# Editing a nanobody against a DXP reductoisomerase C-terminal domain

The binder covers a mostly helical surface of a DXP reductoisomerase C-terminal domain-containing protein from Alphaproteobacteria. Alanines, leucines and an isoleucine give this surface a nonpolar character, with polar and charged side chains set among them.

Target sequence: MKRLDLAQISRLDFEAPDDTQFPALRMAREALRQGGFAPTILNAANEIAVAAFLDRRIGFLDITSVVENCLAAFPHSEPDSLESIYDMDARVRAQADICIKALA

Starting nanobody (VHH): QVKLEESGGGLVQAGRSLRLSCAASEHLFKRRFMGWFRQAPGKERESVAVIVSDKGKTSYADSVKGRFTISRDNAKKTLYLQMNSLKPEDTAVYYCAAFEGGFGGESSWGQGTQVTVSS

Predicted structure:
């Protein structure tokens, strides 16, 4: 179902391709496939970017840019402890903030 | 083929300045984010500065804000880091990076250039 022009398509169902309209879903699916730190990086970056978007500091499409930067900037290796996950989460949030300040 | 190449590192006294350069291939220079990272001995690599290509806006880690300036020369496809008022804690290998798509995409990193700040 495509939802962008529901009013123009009347009350009938409208459908759009998943991957072309929902980059967040594509990124979440791929993070789960890769495993390791990838879901941690995605979650941390996404939380910071969405908050910045809701505060109107960045645009909607900037959320994807921030998350992609963070996924590229950090290793996707396997965590070796719970502490390493917390450390990665903190480092990713700091990087996301740096990117958001450059986009704002 | 070399995609990113840093230069300009060296030994410098505290309080002095250095300018790092990063020559980039055309496709990497077009990435929305480019940046500088550094890694001190025994520490994780950390972000130093980021620049956004479409408006040239910049952002800095708190530890370098006010002292370091990131910039780019589009004609030369070169990224710069001007480092003023250097401190011993700035001692690290500095890396230039251009950020491609996240998953399995090529994060292109340079080989790094050593900066050593003596007290």
């Amino acid at each position: 179902m495509k939802r962008l022009d529901l009013a123009q398509i009347s009350r009938l169902d409208f459908e759009a391709p998943d991957d072309t309209q929902f980059p967040a879903l594509r990124m979440a699916r791929e993070a789960l496939r890769q495993g390791g730190f990838a879901p941690t990086i995605l979650n941390a970056a996404n939380e910071i970017a969405v908050a910045a978007f809701l505060d109107r500091r960045i645009g909607f499409l900037d959320i994807t840019s921030v998350v992609e930067n963070c996924l590229a900037a950090f290793p996707h290796s396997e965590p070796d402890s719970l502490e390493s996950i917390y450390d990665m989460d903190a480092r990713v949030r700091a990087q996301a903030d740096i990117c958001i300040k450059a986009l704002a | 083929q070399v995609k990113l190449e840093e230069s300009g590192g060296g030994l410098v006294q505290a309080g002095r300045s250095l300018r790092l350069s990063c020559a980039a291939s055309e496709h990497l220079f077009k990435r929305r984010f480019m940046g500088w990272f550094r890694q001190a001995p025994g520490k994780e690599r950390e972000s130093v500065a980021v620049i956004v290509s479409d408006k040239g806006k910049t952002s800095y880690a708190d530890s370098v804000k006010g002292r370091f300036t990131i910039s780019r020369d589009n004609a030369k496809k070169t990224l710069y880091l001007q480092m003023n008022s250097l401190k011993p804690e700035d001692t690290a290998v500095y890396y230039c990076a251009a950020f491609e798509g996240g998953f399995g995409g090529e994060s292109s990193w340079g080989q790094g250039t050593q900066v050593t700040v003596s007290s």

Numbering runs sequentially along each chain and follows no antibody scheme. Every structure here is a prediction, and every binding outcome is inferred from those predictions without measurement.

At the start, the binder's CDR1 lies against target D62, S65 and N69, and its CDR2 covers the target's C-terminal end, from I98 to A104. CDR3 reaches target A72 and A73, and the framework meets target R91 and Q95. Each round edits the parent, meaning the best design so far, and is compared with it.

## Round 1: V52S and G102H

V52S with G102H ranks lower than the parent. The binder's V52, in CDR2, rests against target A102 and L103, while its G102, in CDR3, skims target E68, L71, A72 and H76. Serine brings a hydroxyl to a nonpolar patch, and histidine adds bulk close to the target. Either could be costly, but the variant cannot be placed reliably. The parent stays.

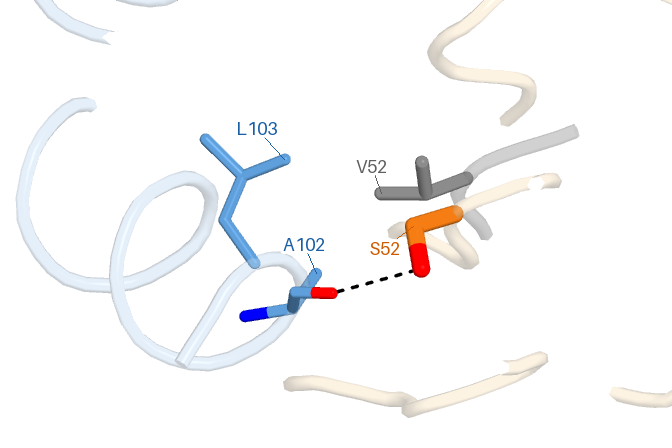
V52S beside target A102 and L103, with the old side chain in gray, the new one in orange and target residues in blue. Only one of the repeated predictions is pictured each time, with dashes for its possible hydrogen bonds; the description keeps to bonds found in a majority of the models.

## Round 2: K57F and F103E

Together, K57F and F103E are predicted to be very harmful, and both are dropped. The binder's K57, in CDR2, hydrogen bonds to the backbone of target A104, which a phenylalanine side chain cannot do. Its F103, in CDR3, lies among target residues including M27, A31 and L71, where a charge may be poorly accommodated. No dependable pose emerges to test either explanation.

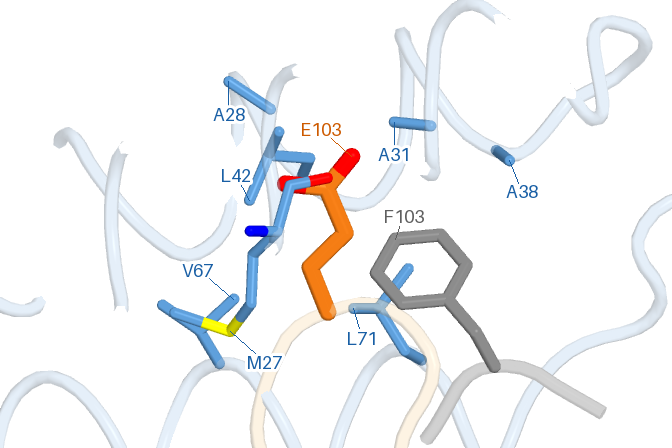
F103E laid onto the parent's pose, near target M27, A31 and L71.

## Round 3: F33R and S59Y

With F33R and S59Y, predicted binding is greatly reduced. The binder's F33, in CDR1, nestles against target S65, N69, C99 and L103, an uncharged site that probably suits arginine poorly. Its S59, in CDR2, hydrogen bonds to the backbone of target I98, an arrangement the longer tyrosine is unlikely to reproduce. The pose becomes uncertain, and the parent is retained.

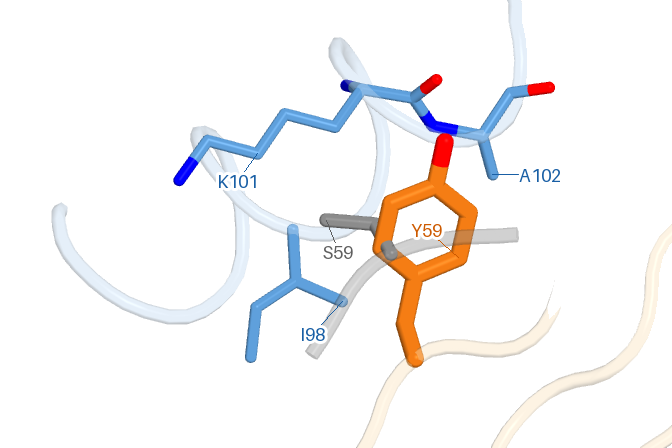
S59Y beside target I98, K101 and A102.

## Round 4: V52F and F103L

The pair V52F and F103L ranks far lower and is discarded. Both binder positions stay hydrophobic, but their shapes change. A ring at 52 may crowd target A102 and L103, while leucine at 103 replaces a flat ring near target L71 and H76. Without a trustworthy pose, neither effect can be singled out.

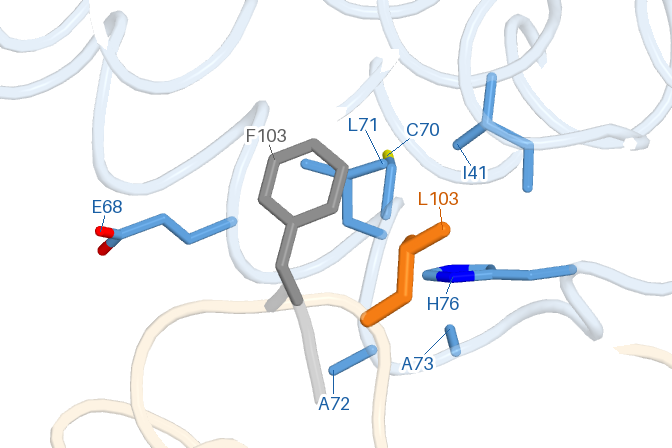
F103L laid onto the parent's pose, near target L71, A72 and H76.

## Round 5: V52A and E100G

V52A combined with E100G is computed to be favorable. Alanine at binder position 52 only brushes target A102 and L103. In CDR3, E100 has no persistent target contact, whereas the glycine replacing it makes a backbone hydrogen bond to target E68. Removing a negative charge near that glutamate may ease the loop's approach, though the two edits share the credit.

The pose also shifts. Binder R32 trades its hydrogen bond to target S65 for one to the backbone of target L103. Binder E44 and R45 leave target R91, and E44 meets target P75. This design becomes the parent.

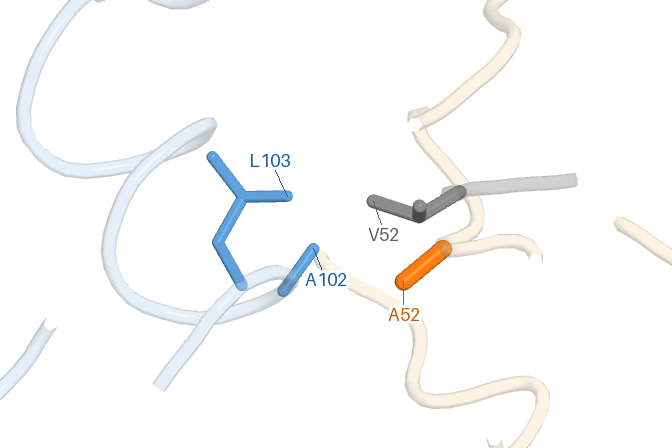
V52A beside target A102 and L103.

## Round 6: S59F and G101S

Introducing S59F and G101S is predicted to be strongly harmful. Phenylalanine removes the binder hydroxyl facing target I98 and adds bulk near target K101 and A102. The binder's G101 grazes target E68, and serine could restrict CDR3 there. The model finds no convincing placement, so neither edit is kept.

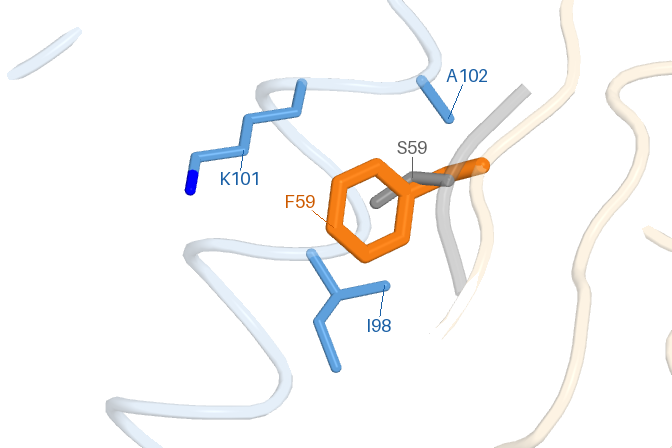
S59F beside target I98, K101 and A102.

## Round 7: F33Y and S59A

Predicted binding is sharply reduced by F33Y with S59A. One edit adds a hydroxyl to the binder ring near target C99 and L103, where it may lack room or a partner. The other removes the hydroxyl facing the backbone of target I98. Small as these changes are, they leave the pose unresolved, and the parent stands.

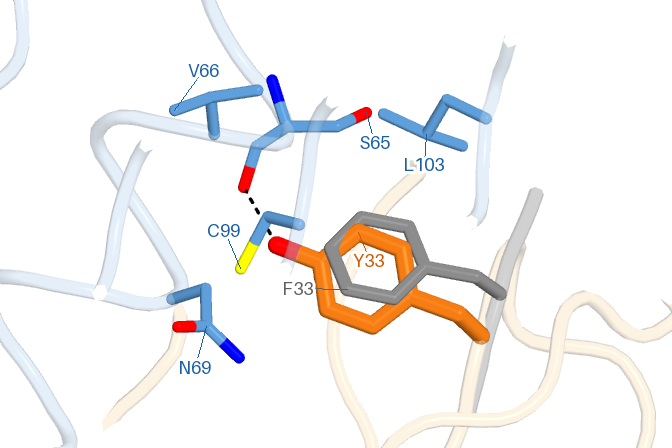
F33Y among target S65, V66, N69, C99 and L103.

## Round 8: F33L and G100L

F33L with G100L is predicted to be harmless, ranking about level with the parent. The binder's L33 reaches the same target residues as phenylalanine, suggesting that this site accepts a nonpolar side chain without a ring. Its L100 keeps the backbone hydrogen bond to target E68, so that bond does not require glycine. Binder A52 settles against target L103, while binder R32 loses its hydrogen bond there. With no clear gain, the parent stays.

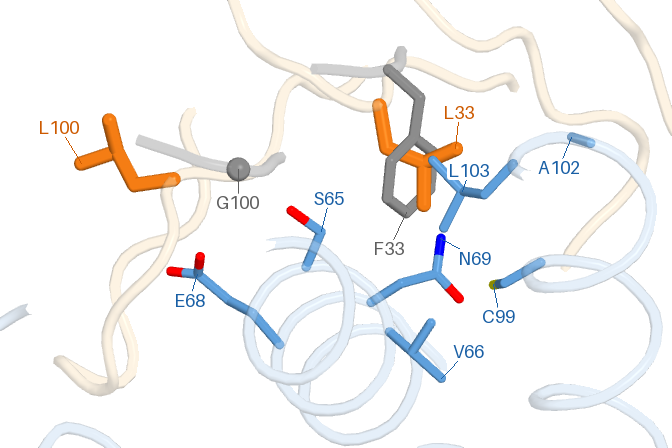
F33L and G100L near target S65, E68, N69, C99 and L103.

## Round 9: F33Y and F103L

The combination of F33Y and F103L is computed to be highly unfavorable and is set aside. Tyrosine again brings a hydroxyl to the site by target C99. Leucine replaces a binder ring that, in this parent, lies along target P23, R26, M27 and E30. The pose is unreliable. Both edits have also ranked far lower with other partners, but neither appears alone.

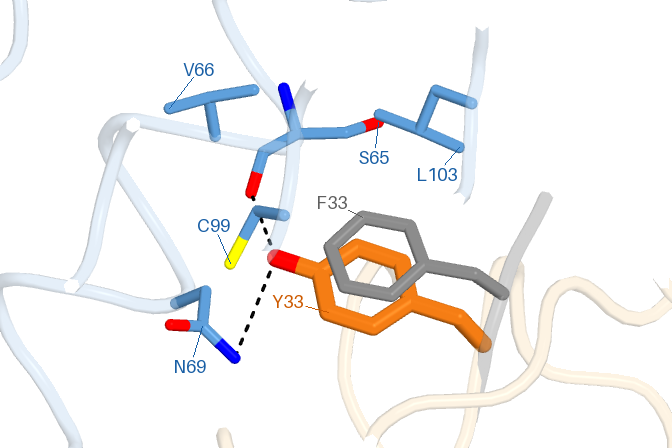
F33Y beside target S65, N69, C99 and L103.

## Round 10: R32L and F33G

A design carrying R32L and F33G ranks far below the parent, which is retained. The binder's R32 forms a salt bridge with target D62 and a hydrogen bond to the backbone of target L103. Leucine's side chain can make neither, and glycine at 33 removes the neighboring nonpolar contact. Stripping CDR1 this way plausibly explains why no clear pose is found.

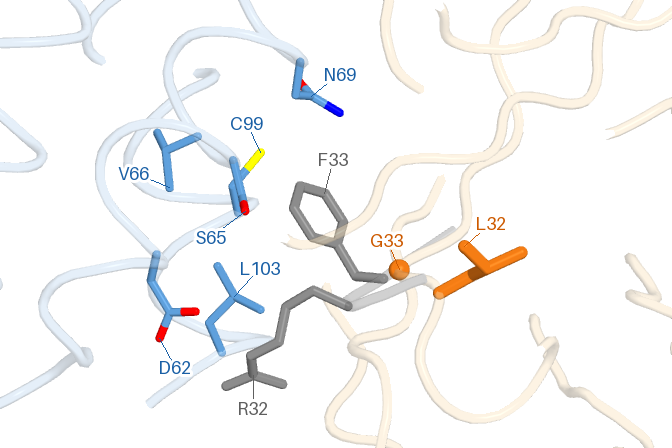
F33G and R32L laid onto the parent's pose, near target D62, S65, C99 and L103.

## Round 11: R32G and A52Y

R32G and A52Y together greatly reduce predicted binding. Glycine removes the binder's positive charge opposite target D62. Tyrosine places a large ring by target A102 and L103, where space may be limited. The resulting complex is too uncertain to read, and neither edit carries forward.

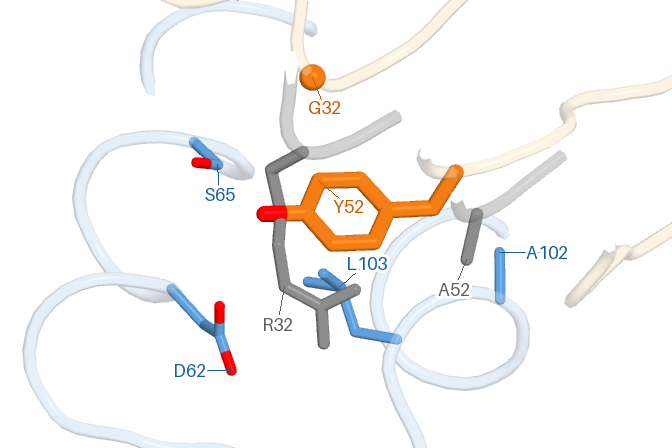
A52Y and R32G near target D62, S65, A102 and L103.

## Round 12: D54A and F99E

With D54A and F99E, the design ranks much lower. The binder's D54, in CDR2, makes no lasting contact with the target, but its F99, in CDR3, leans on target E68 and N69. Glutamate at 99 could repel target E68, making it the likelier cause, although no firm pose supports that inference. The parent remains.

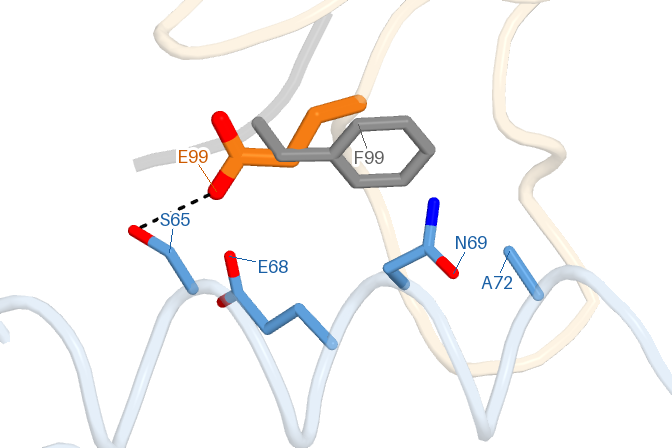
F99E near target S65, E68, N69 and A72.

## Round 13: F33M and S59W

F33M with S59W is computed to be unfavorable. Methionine preserves the binder's contacts with target S65, N69, C99 and L103. Tryptophan still touches target I98, but loses serine's hydrogen bond and its contacts with target K101 and A102. Binder V50 also parts from target I98. The losses cluster in CDR2, suggesting that the large ring holds it off the helix. Both edits are dropped.

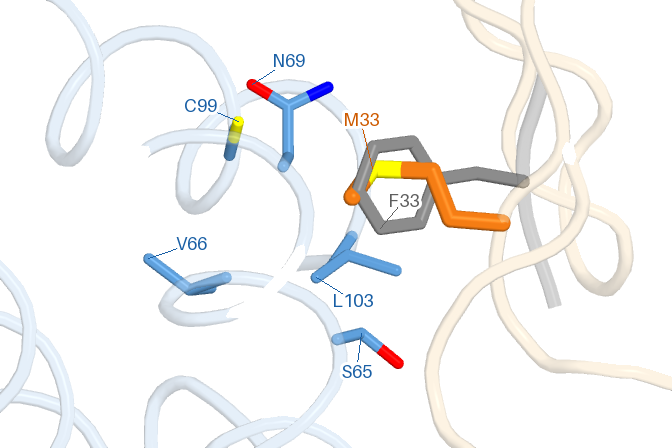
F33M among target S65, V66, N69, C99 and L103.

## Round 14: R32K and G100E

Pairing R32K with G100E is predicted to be very harmful. The binder's K32 keeps the salt bridge to target D62 and touches target S65, but no longer holds target L103. Its restored E100 loses the backbone hydrogen bond to target E68, perhaps through charge repulsion. Binder F99 also leaves target E68, and binder E44 leaves target P75. New contacts from binder A52 and K57 to target A102 and A104 apparently do not compensate, so the parent stays.

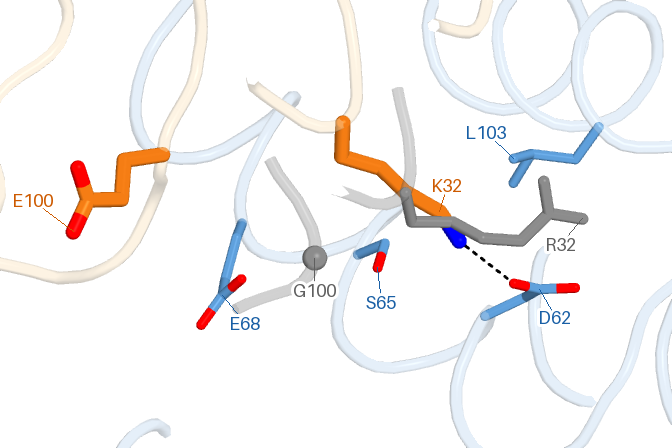
R32K and G100E near target D62, S65, E68 and L103.

## Round 15: G105A and E106Y

Predicted binding is improved by G105A with E106Y. Neither CDR3 position consistently touches the target in the parent. Now the binder's A105 lightly meets target E68, and its Y106 lies against target E68 and A72. The pair adds contact surface and removes another negative charge from a loop facing a glutamate, and either effect may help. Both edits pass into the new parent.

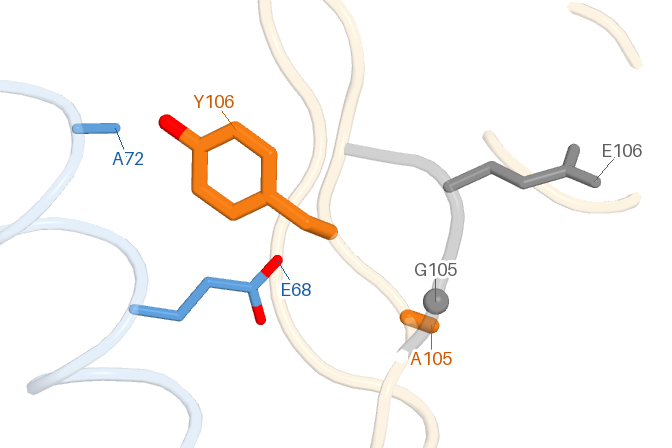
E106Y and G105A near target E68 and A72, with the old binder laid onto the new pose.

## Round 16: G100Y and Y106V

G100Y plus Y106V ranks far lower and is discarded. Valine shortens the binder side chain covering target E68 and A72. Tyrosine at 100 may disturb the backbone hydrogen bond to target E68, though leucine's earlier tolerance argues against a simple ban on bulk. The model cannot settle on a pose.

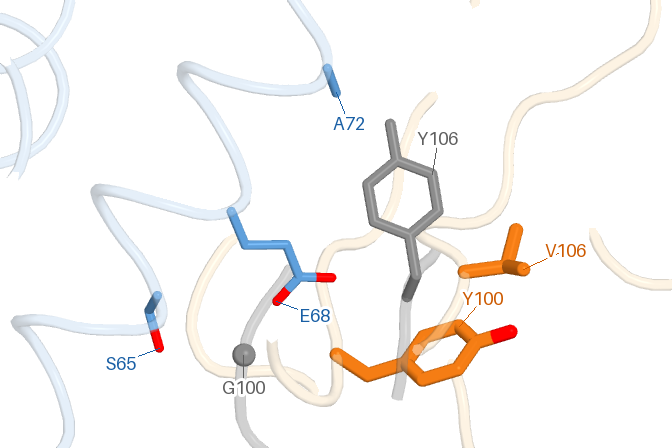
Y106V and G100Y laid onto the parent's pose, near target S65, E68 and A72.

## Round 17: G100E and G104K

The edits G100E and G104K are computed to be strongly unfavorable together. Glutamate again brings a like charge toward target E68. The binder's G104 has no stable target contact, but replacing it with lysine could limit the shapes open to CDR3. The placement is uncertain, and the parent is kept.

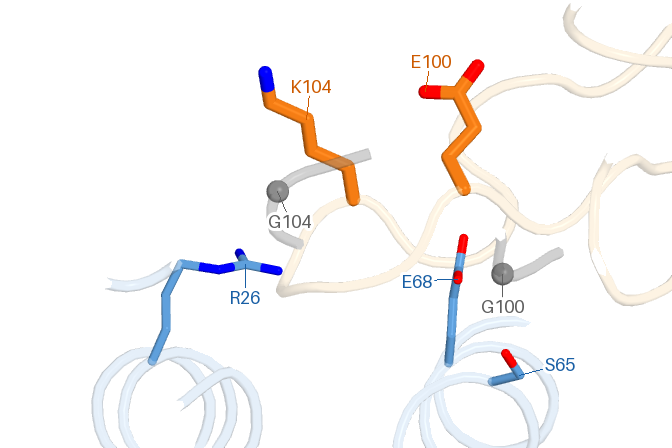
G100E and G104K laid onto the parent's pose, near target R26, S65 and E68.

## Round 18: F29D and F103G

F29D with F103G is predicted to be helpful. Binder position 29, in CDR1, has no regular target contact before or after. The binder's F103 by now touches only target P23, and the glycine replacing it grazes target E68. The pose shifts: binder R32 returns from target L103 to hydrogen bond with target S65, binder F37 gains contact with target Q95, and binder E44 leaves target P75. A more flexible CDR3 may permit this, but the edited residues' own contacts do not explain the gain. Both edits are kept.

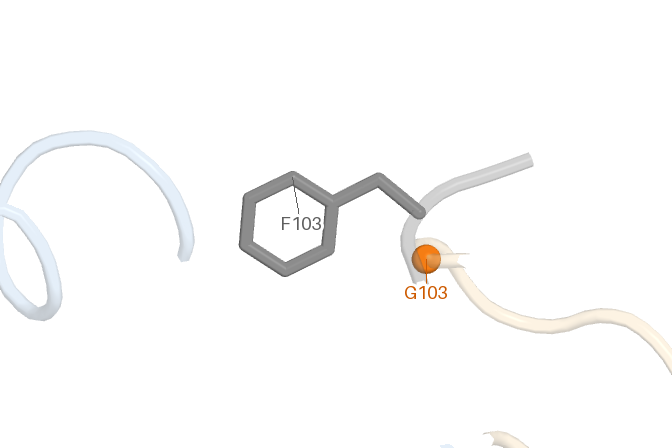
F103G with the old binder laid onto the new pose, where no target residue is close enough to be drawn.

## The resulting design

The round 18 design is the best overall, carrying F29D, V52A, E100G, F103G, G105A and E106Y. It ranks far higher than the start, and its predicted interface is moderately confident.

Final nanobody: QVKLEESGGGLVQAGRSLRLSCAASEHLDKRRFMGWFRQAPGKERESVAVIASDKGKTSYADSVKGRFTISRDNAKKTLYLQMNSLKPEDTAVYYCAAFGGGGGAYSSWGQGTQVTVSS

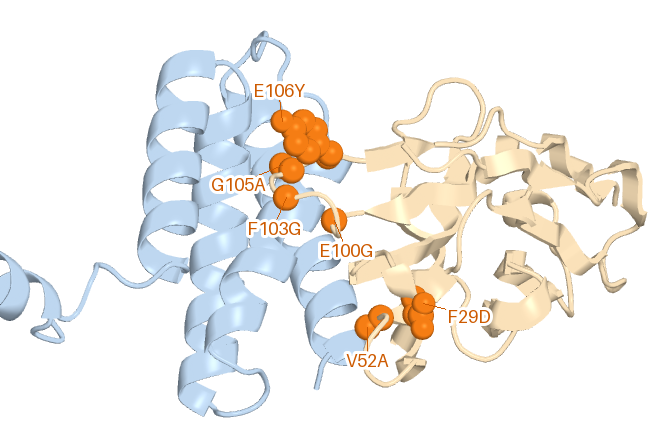
The whole final complex, with the target in pale blue, the binder in pale orange and side chains that differ from the start as orange spheres.

## What this target wants from a binder

Because edits come in pairs, preferences at single positions remain inferences. In CDR1, the predictions favor arginine at 32, opposite target D62, and a sizable nonpolar residue at 33, against target N69, C99 and L103. Phenylalanine or leucine serves at 33, whereas designs with arginine, tyrosine or glycine there all rank far lower.

In CDR2, they favor a small nonpolar residue at 52, by target A102, and serine at 59, bonded to the backbone of target I98. Aromatic rings are best avoided at both. Binder V50 covers target I98, and binder K57 bonds to the backbone of target A104. Framework residues F37, E44 and S47, never edited, extend the interface over target A73, R91 and Q95.

In CDR3, the predictions favor uncharged residues around target E68, L71, A72 and A73. In the final model, binder F99, A105 and S107 cover this patch. The backbone hydrogen bond to target E68 now comes from binder G104 instead of G100, and binder Y106 is no longer among the main contacts, so the loop's exact arrangement is less certain than its chemistry. Above all, the predictions favor keeping this loop rich in small residues and keeping glutamate away from target E68, particularly at binder positions 99 and 100.